A nanobody against an archaeal SCP2 domain

A protein surface built from strands and loops poses a mixed chemical problem. Its nonpolar groups favor being covered, while its charges and exposed backbone need new partners wherever a binder displaces water. Here the surface belongs to an SCP2 domain-containing protein from the Asgard group, and the binder is a nanobody. All structures are computed, and each effect described reflects how a model rates the predicted interface, with nothing measured.

Target sequence: MYWTLIDMIVNQSGDFIGTLLAEVFRRELLSDRKREKVKKWRISLLLDTDYYPVSINFNNGISIKKGIIKDPDITMTTSMQTIIDITKGKISAFQALRKGELKIKGILRHPLAAIRLYRFMIPALGG

Starting nanobody: DVQLQASGGGSVQAGGSLRLSCVASQNILRFDLMGWYRQVPGSQRERVALIDGDSTLYAGSVEGRFTISRDNAKNSIYLQMNNLKPEDSAVYYCRAFDDNGYWGQGTQVTVSS

Numbering runs sequentially along each chain, without an antibody scheme. Each mutant is compared with the parent, the best design so far. The first parent is the starting nanobody, which the model cannot place on the target with confidence.

The first mutant has lysine in place of Arg95 and tyrosine in place of Asp99, both in CDR3, and the pair is expected to hurt. One cation replaces another and a negative charge is lost, but neither design docks reliably, so contacts cannot explain the result.

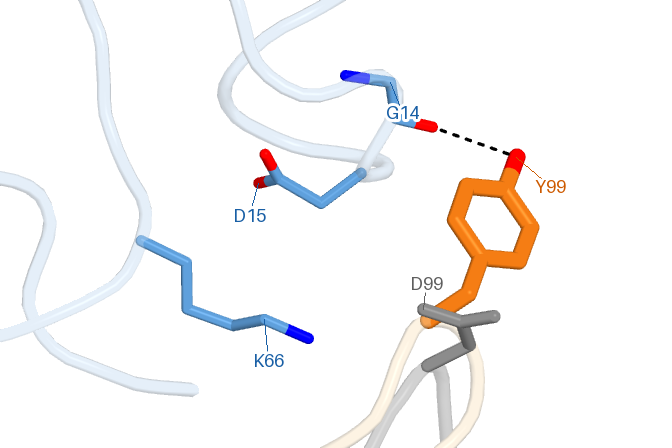
Tyrosine in place of Asp99 near target Gly14, Asp15 and Lys66, with the old side chain gray, the new one orange and target residues blue. Dashes in these pictures mark polar contacts in a single prediction; the text follows the consensus of the predictions, so the two can differ.

With leucines in place of Asp52 and Ser55 in CDR2, computed binding goes down. The loop trades two small polar groups for hydrocarbon, and its placement on the target remains uncertain.

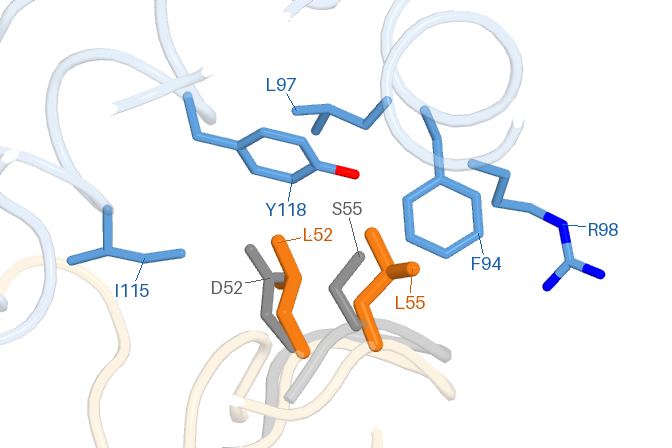
Leucines in place of Asp52 and Ser55 near target Phe94, Leu97, Arg98, Ile115 and Tyr118, with the old binder laid onto the new pose.

Serine in place of Leu33, in CDR1, is predicted to be harmful. It removes nonpolar bulk, though there is no dependable complex to show what that bulk did.

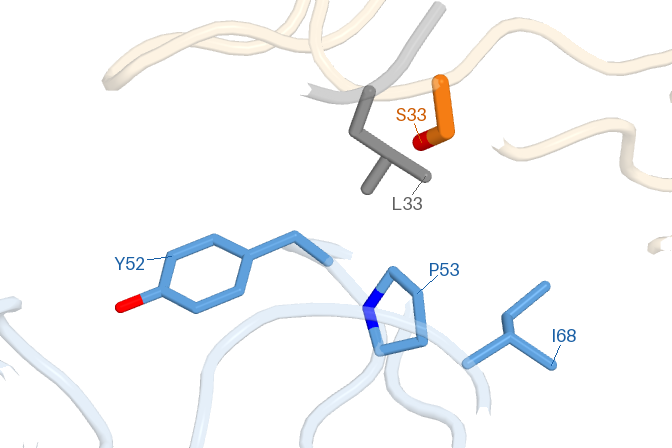
Serine in place of Leu33, with target Tyr52, Pro53 and Ile68.

Asparagine in place of Asp52 is expected to hurt. This CDR2 substitution removes a charge while keeping nearly the same shape, and it leaves the docking unresolved.

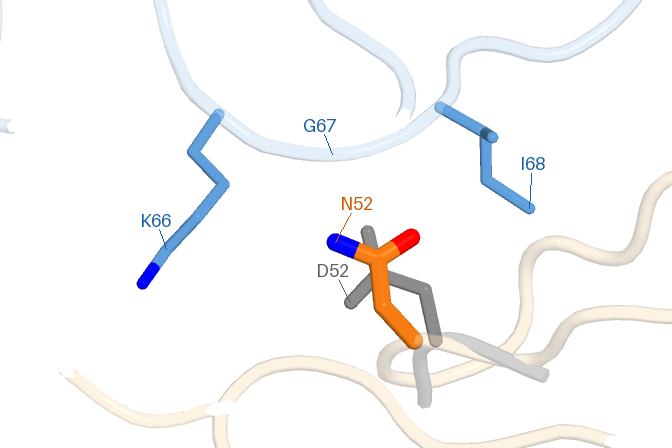
Asparagine in place of Asp52, with target Lys66, Gly67 and Ile68.

Tyrosines in place of Leu33 and Asp99 lower computed binding. Adding rings to CDR1 and CDR3 yields no credible binding mode, so the cause is unclear. The starting nanobody is still the parent.

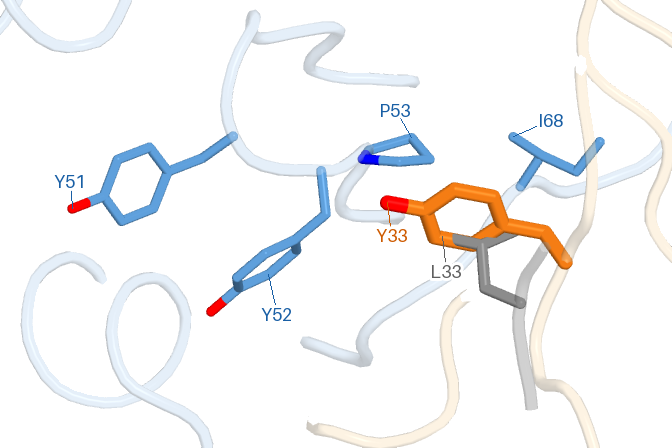
Tyrosine in place of Leu33, with target Tyr51, Tyr52, Pro53 and Ile68.

Isoleucine in place of Leu33, together with aspartate in place of Gly101 in CDR3, is predicted to be helpful. A defined complex now appears. Ile33 rests against target Pro53, Lys66 and Gly67, and Asp101 lies against target Tyr51. A branched hydrocarbon plausibly suits the proline ring and the exposed surface at a glycine, but either substitution could be responsible. Both are carried forward as the new parent.

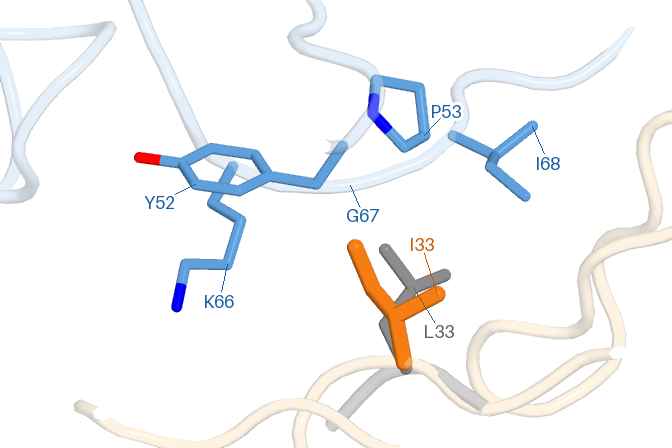
Isoleucine in place of Leu33, with target Tyr52, Pro53, Lys66, Gly67 and Ile68.

Glutamate in place of Asp32 in CDR1 and glutamine in place of Asp98 in CDR3 leave computed binding about the same. Glu32 keeps the salt bridge to target Lys66, though not the packing that Asp32 adds, and position 98 keeps a backbone hydrogen bond to that lysine. Binder Phe97 loses contact with target Tyr51. The preserved polar links may explain why little changes, and the parent stays.

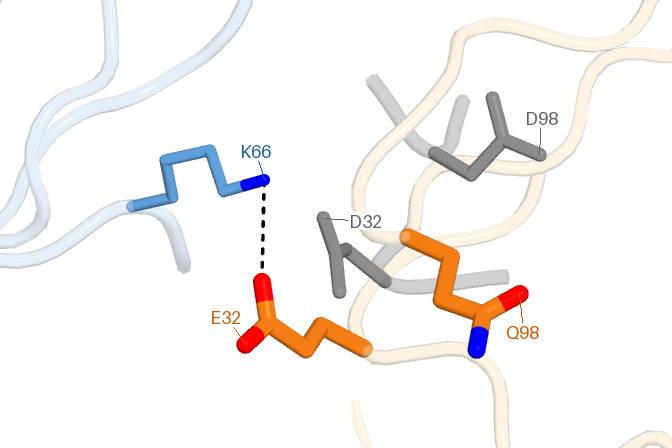
Glutamate in place of Asp32 and glutamine in place of Asp98, with target Lys66.

Valine in place of Ser55 is expected to hurt badly. The parent's serine sits against target Ile68, whereas the mutant has no reliable placement. Despite that nonpolar neighbor, a branched side chain may crowd the spot or disturb the CDR2 turn.

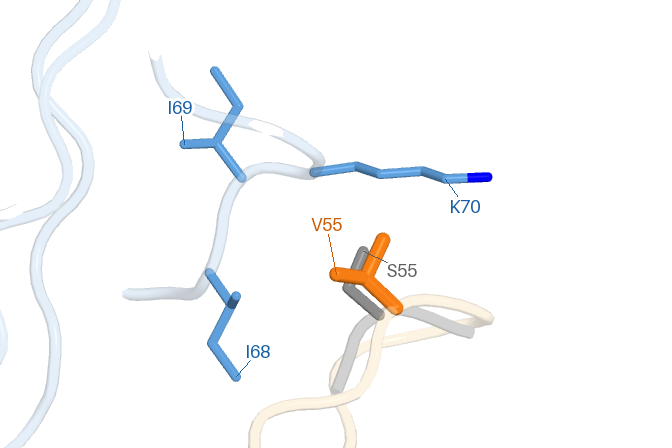
Valine in place of Ser55, with target Ile68, Ile69 and Lys70.

With tyrosine in place of Leu50 in CDR2, computed binding goes up sharply. The leucine touches only target Pro53. The tyrosine packs against target Tyr52 and Pro53 and hydrogen bonds to the backbone of target Thr49, Tyr51 and Tyr52. A ring tipped with a hydroxyl seems well suited to a loop offering both nonpolar surface and free peptide groups. Elsewhere, binder Tyr37 gains a hydrogen bond to the backbone of target Asp50, and binder Glu63 a salt bridge to target Lys105. This mutant becomes the parent.

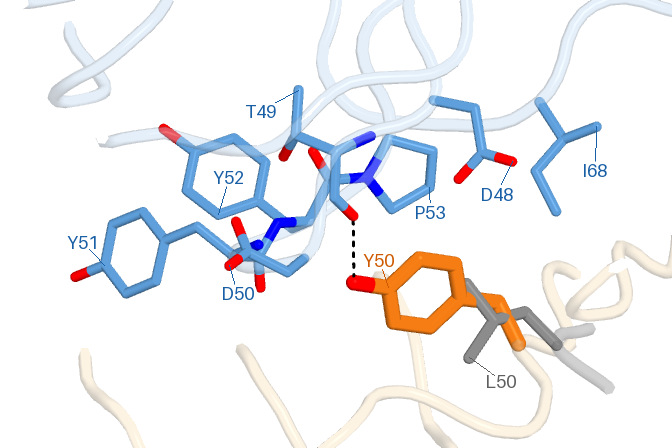
Tyrosine in place of Leu50, with target Asp48 through Pro53 and Ile68.

Asparagine in place of Tyr58 in CDR2, combined with glycine in place of Arg95, is predicted to be very harmful. In the parent, Tyr58 only grazes target Asp48, while Arg95 lies along target Tyr51 and hydrogen bonds to its backbone. The mutant no longer docks convincingly. Losing the arginine looks the likelier cause, although the two are not separated.

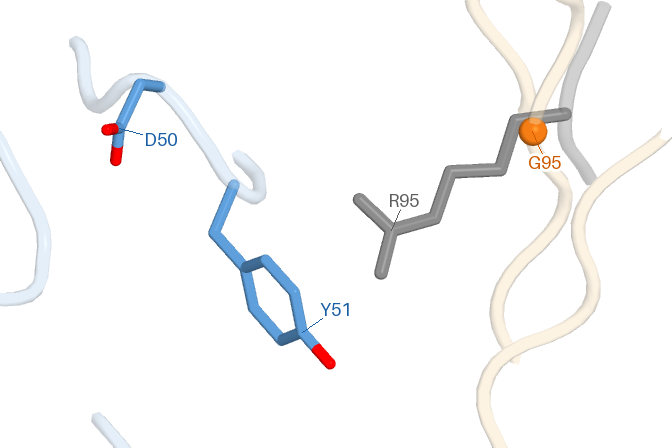
Glycine in place of Arg95, with target Asp50 and Tyr51.

Computed binding falls steeply with phenylalanine in place of Leu57. This CDR2 leucine fits against target Leu46 and Asp48, and the mutant's orientation is uncertain. Both side chains are nonpolar, which suggests that the larger, rigid ring is the wrong shape for the space.

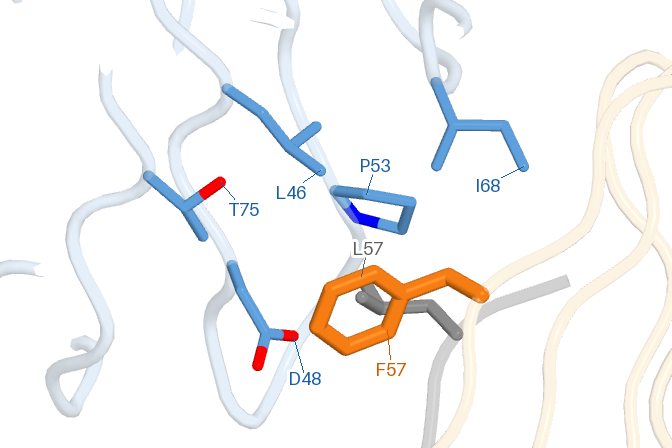
Phenylalanine in place of Leu57, with target Leu46, Asp48, Pro53, Ile68 and Thr75.

Tyrosine in place of Asp52 is expected to hurt greatly. The aspartate touches target Ile68 and hydrogen bonds to its backbone, and without it no trustworthy complex forms. In this parent, the ring may give up a polar anchor without finding room to settle.

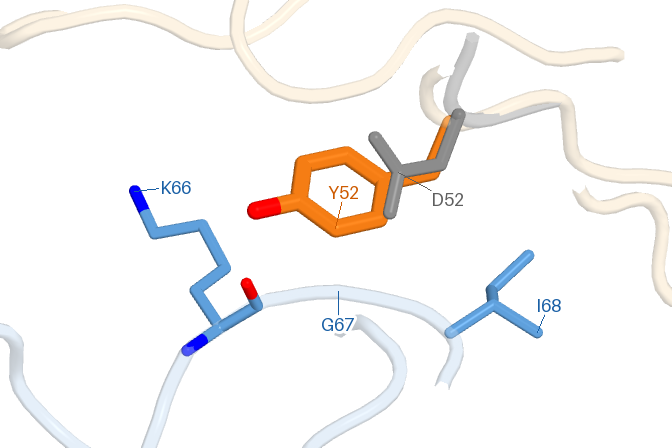
Tyrosine in place of Asp52, laid onto the parent's pose, with target Lys66, Gly67 and Ile68.

Glutamine in place of Asp32 and arginine in place of Tyr50 send computed binding far down, and the docking becomes unreliable. Neutral glutamine cannot keep the salt bridge to target Lys66, and flexible arginine is unlikely to reproduce the ring's packing and backbone bonds along the target loop. Either loss might suffice.

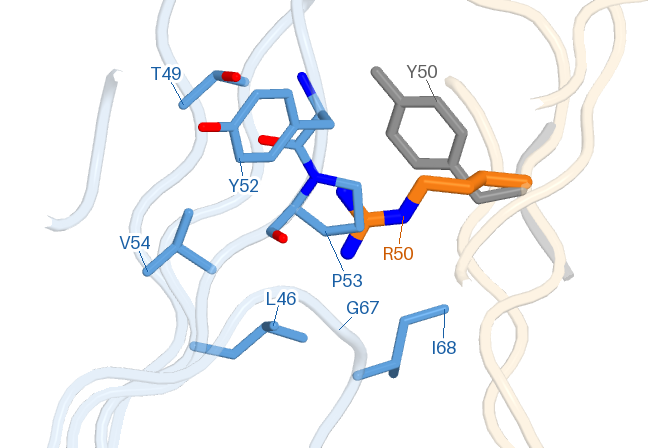
Arginine in place of Tyr50, laid onto the parent's pose, with target Leu46, Thr49, Tyr52, Pro53, Val54, Gly67 and Ile68.

Serine in place of Ile33, with tryptophan in place of Tyr58, is predicted to be strongly harmful. The model cannot settle on a complex. Serine is probably too small to cover target Pro53, Lys66 and Gly67 as isoleucine does, and tryptophan adds bulk where tyrosine scarcely reaches the target. Their separate effects are unknown.

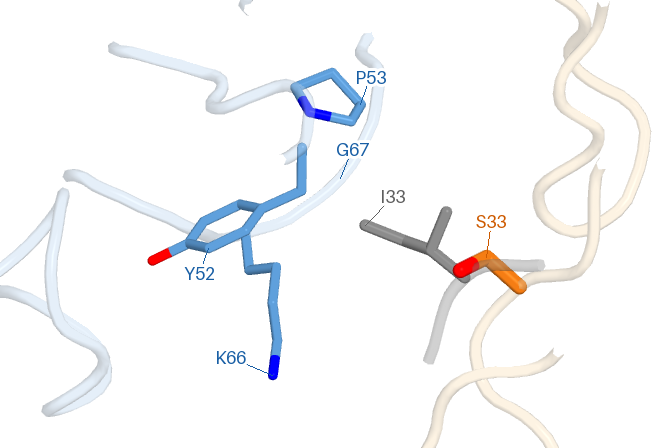
Serine in place of Ile33, with target Tyr52, Pro53, Lys66 and Gly67.

Leucine in place of Ile33, paired with tyrosine in place of Asp52, is expected to help. The packing rearranges: Leu33 meets target Tyr52, and the binder's new Tyr52 leaves target Ile68 to cover Pro53 and Gly67, which Ile33 covers in the parent. Binder Tyr50 gains contact with target Asp50, and binder Asp99 forms a salt bridge with target Lys66. Lost are the binder's links from Leu57 to target Leu46, from Glu63 to target Lys105 and from the Asp98 backbone to target Lys66.

The same tyrosine alone is predicted to be very harmful in the same parent, so its effect depends on position 33. A reasonable inference is that leucine vacates the space the ring needs. The pair is carried forward.

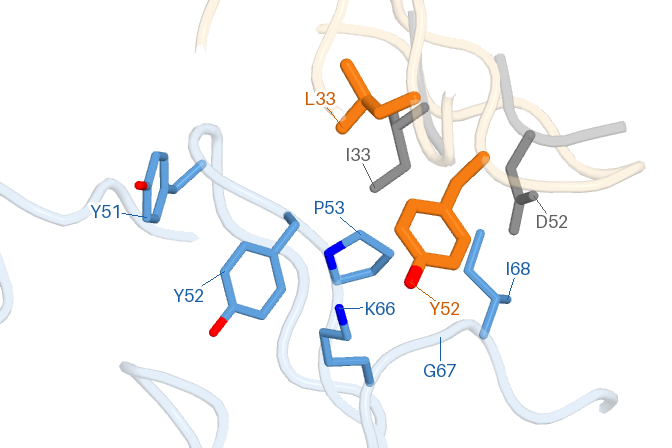
Leucine in place of Ile33 and tyrosine in place of Asp52, with target Tyr51 to Pro53 and Lys66 to Ile68, and the old binder laid onto the new pose.

Glutamate in place of Tyr50 and leucine in place of Asp101 produce a large drop in computed binding, with no dependable docking. The parent's Tyr50 bonds to the backbone of target Thr49 and packs against target Asp50 and Pro53, while Asp101 only brushes target Tyr51. Replacing the ring with a negative charge beside a target aspartate is the more obvious suspect, but leucine may contribute.

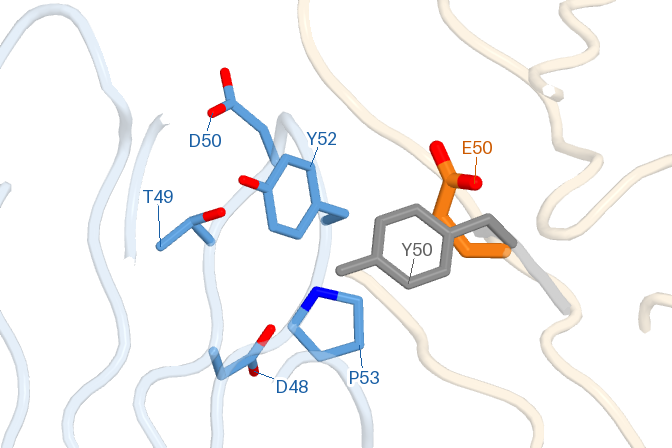
Glutamate in place of Tyr50, laid onto the parent's pose, with target Asp48, Thr49, Asp50, Tyr52 and Pro53.

Glutamate in place of Asp32, along with tyrosine in place of Phe97 in CDR3, raises computed binding. Both keep their predecessors' contacts: the acid pairs with target Lys66, and the ring lies against target Tyr51 and Tyr52. The gains appear elsewhere, as framework Arg47 hydrogen bonds to the backbone of target Thr49 and binder Asp101 packs against and hydrogen bonds to target Tyr51. The interface may seat a little differently, though neither substitution can be credited alone. This mutant is the new parent.

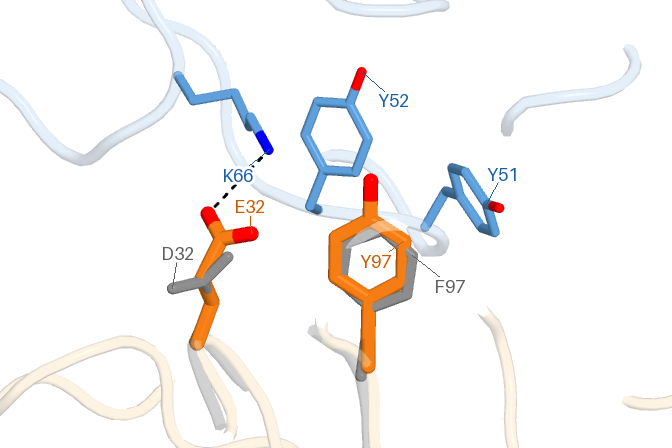
Glutamate in place of Asp32 and tyrosine in place of Phe97, with target Tyr51, Tyr52 and Lys66.

Aspartate in place of Glu32 and phenylalanine in place of Tyr50 are expected to hurt severely. The placement on the target is again uncertain. Aspartate reaches target Lys66 in earlier parents, so suspicion falls on the missing hydroxyl at position 50, the likely partner for the backbone of target Thr49. That remains an inference from a double mutant.

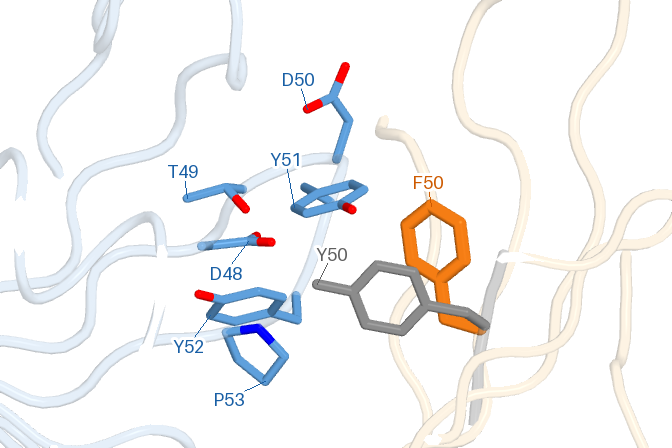
Phenylalanine in place of Tyr50, laid onto the parent's pose, with target Asp48 through Pro53.

The standing parent is the best design overall, with a confidently modelled interface and predicted binding far above the start. It differs from the start by Glu32, Tyr50, Tyr52, Tyr97 and Asp101.

Final nanobody: DVQLQASGGGSVQAGGSLRLSCVASQNILRFELMGWYRQVPGSQRERVAYIYGDSTLYAGSVEGRFTISRDNAKNSIYLQMNNLKPEDSAVYYCRAYDDNDYWGQGTQVTVSS

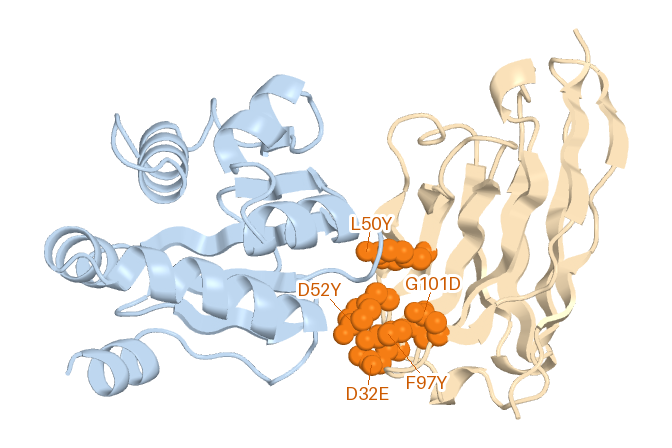
The whole final complex, with the target pale blue, the binder pale orange and side chains that differ from the start as orange spheres.

The predictions favor a binder that covers the target from Asp48 to Pro53 and from Lys66 to Ile68, combining rings with hydrogen bonds to exposed backbone. Tyrosine at binder position 50 has the clearest support. Framework Tyr37 and Arg47 add bonds to the backbone of target Asp50 and Thr49, and Arg47 also pairs with target Asp48. Binder Arg95, Tyr97 and Asp101 surround target Tyr51, while acids at binder positions 32 and 99 meet target Lys66. The nonpolar contacts favor leucine at 57 and tyrosine at 52 when leucine accompanies it at 33.

In the backgrounds tried, the predictions disfavor valine at binder position 55, phenylalanine at 57, serine at 33, and tyrosine at 52 alongside Ile33. With less certainty, because the evidence comes from paired substitutions, they also argue against replacing Tyr50, Arg95 or Tyr58, or removing the negative charge at 32 or 99.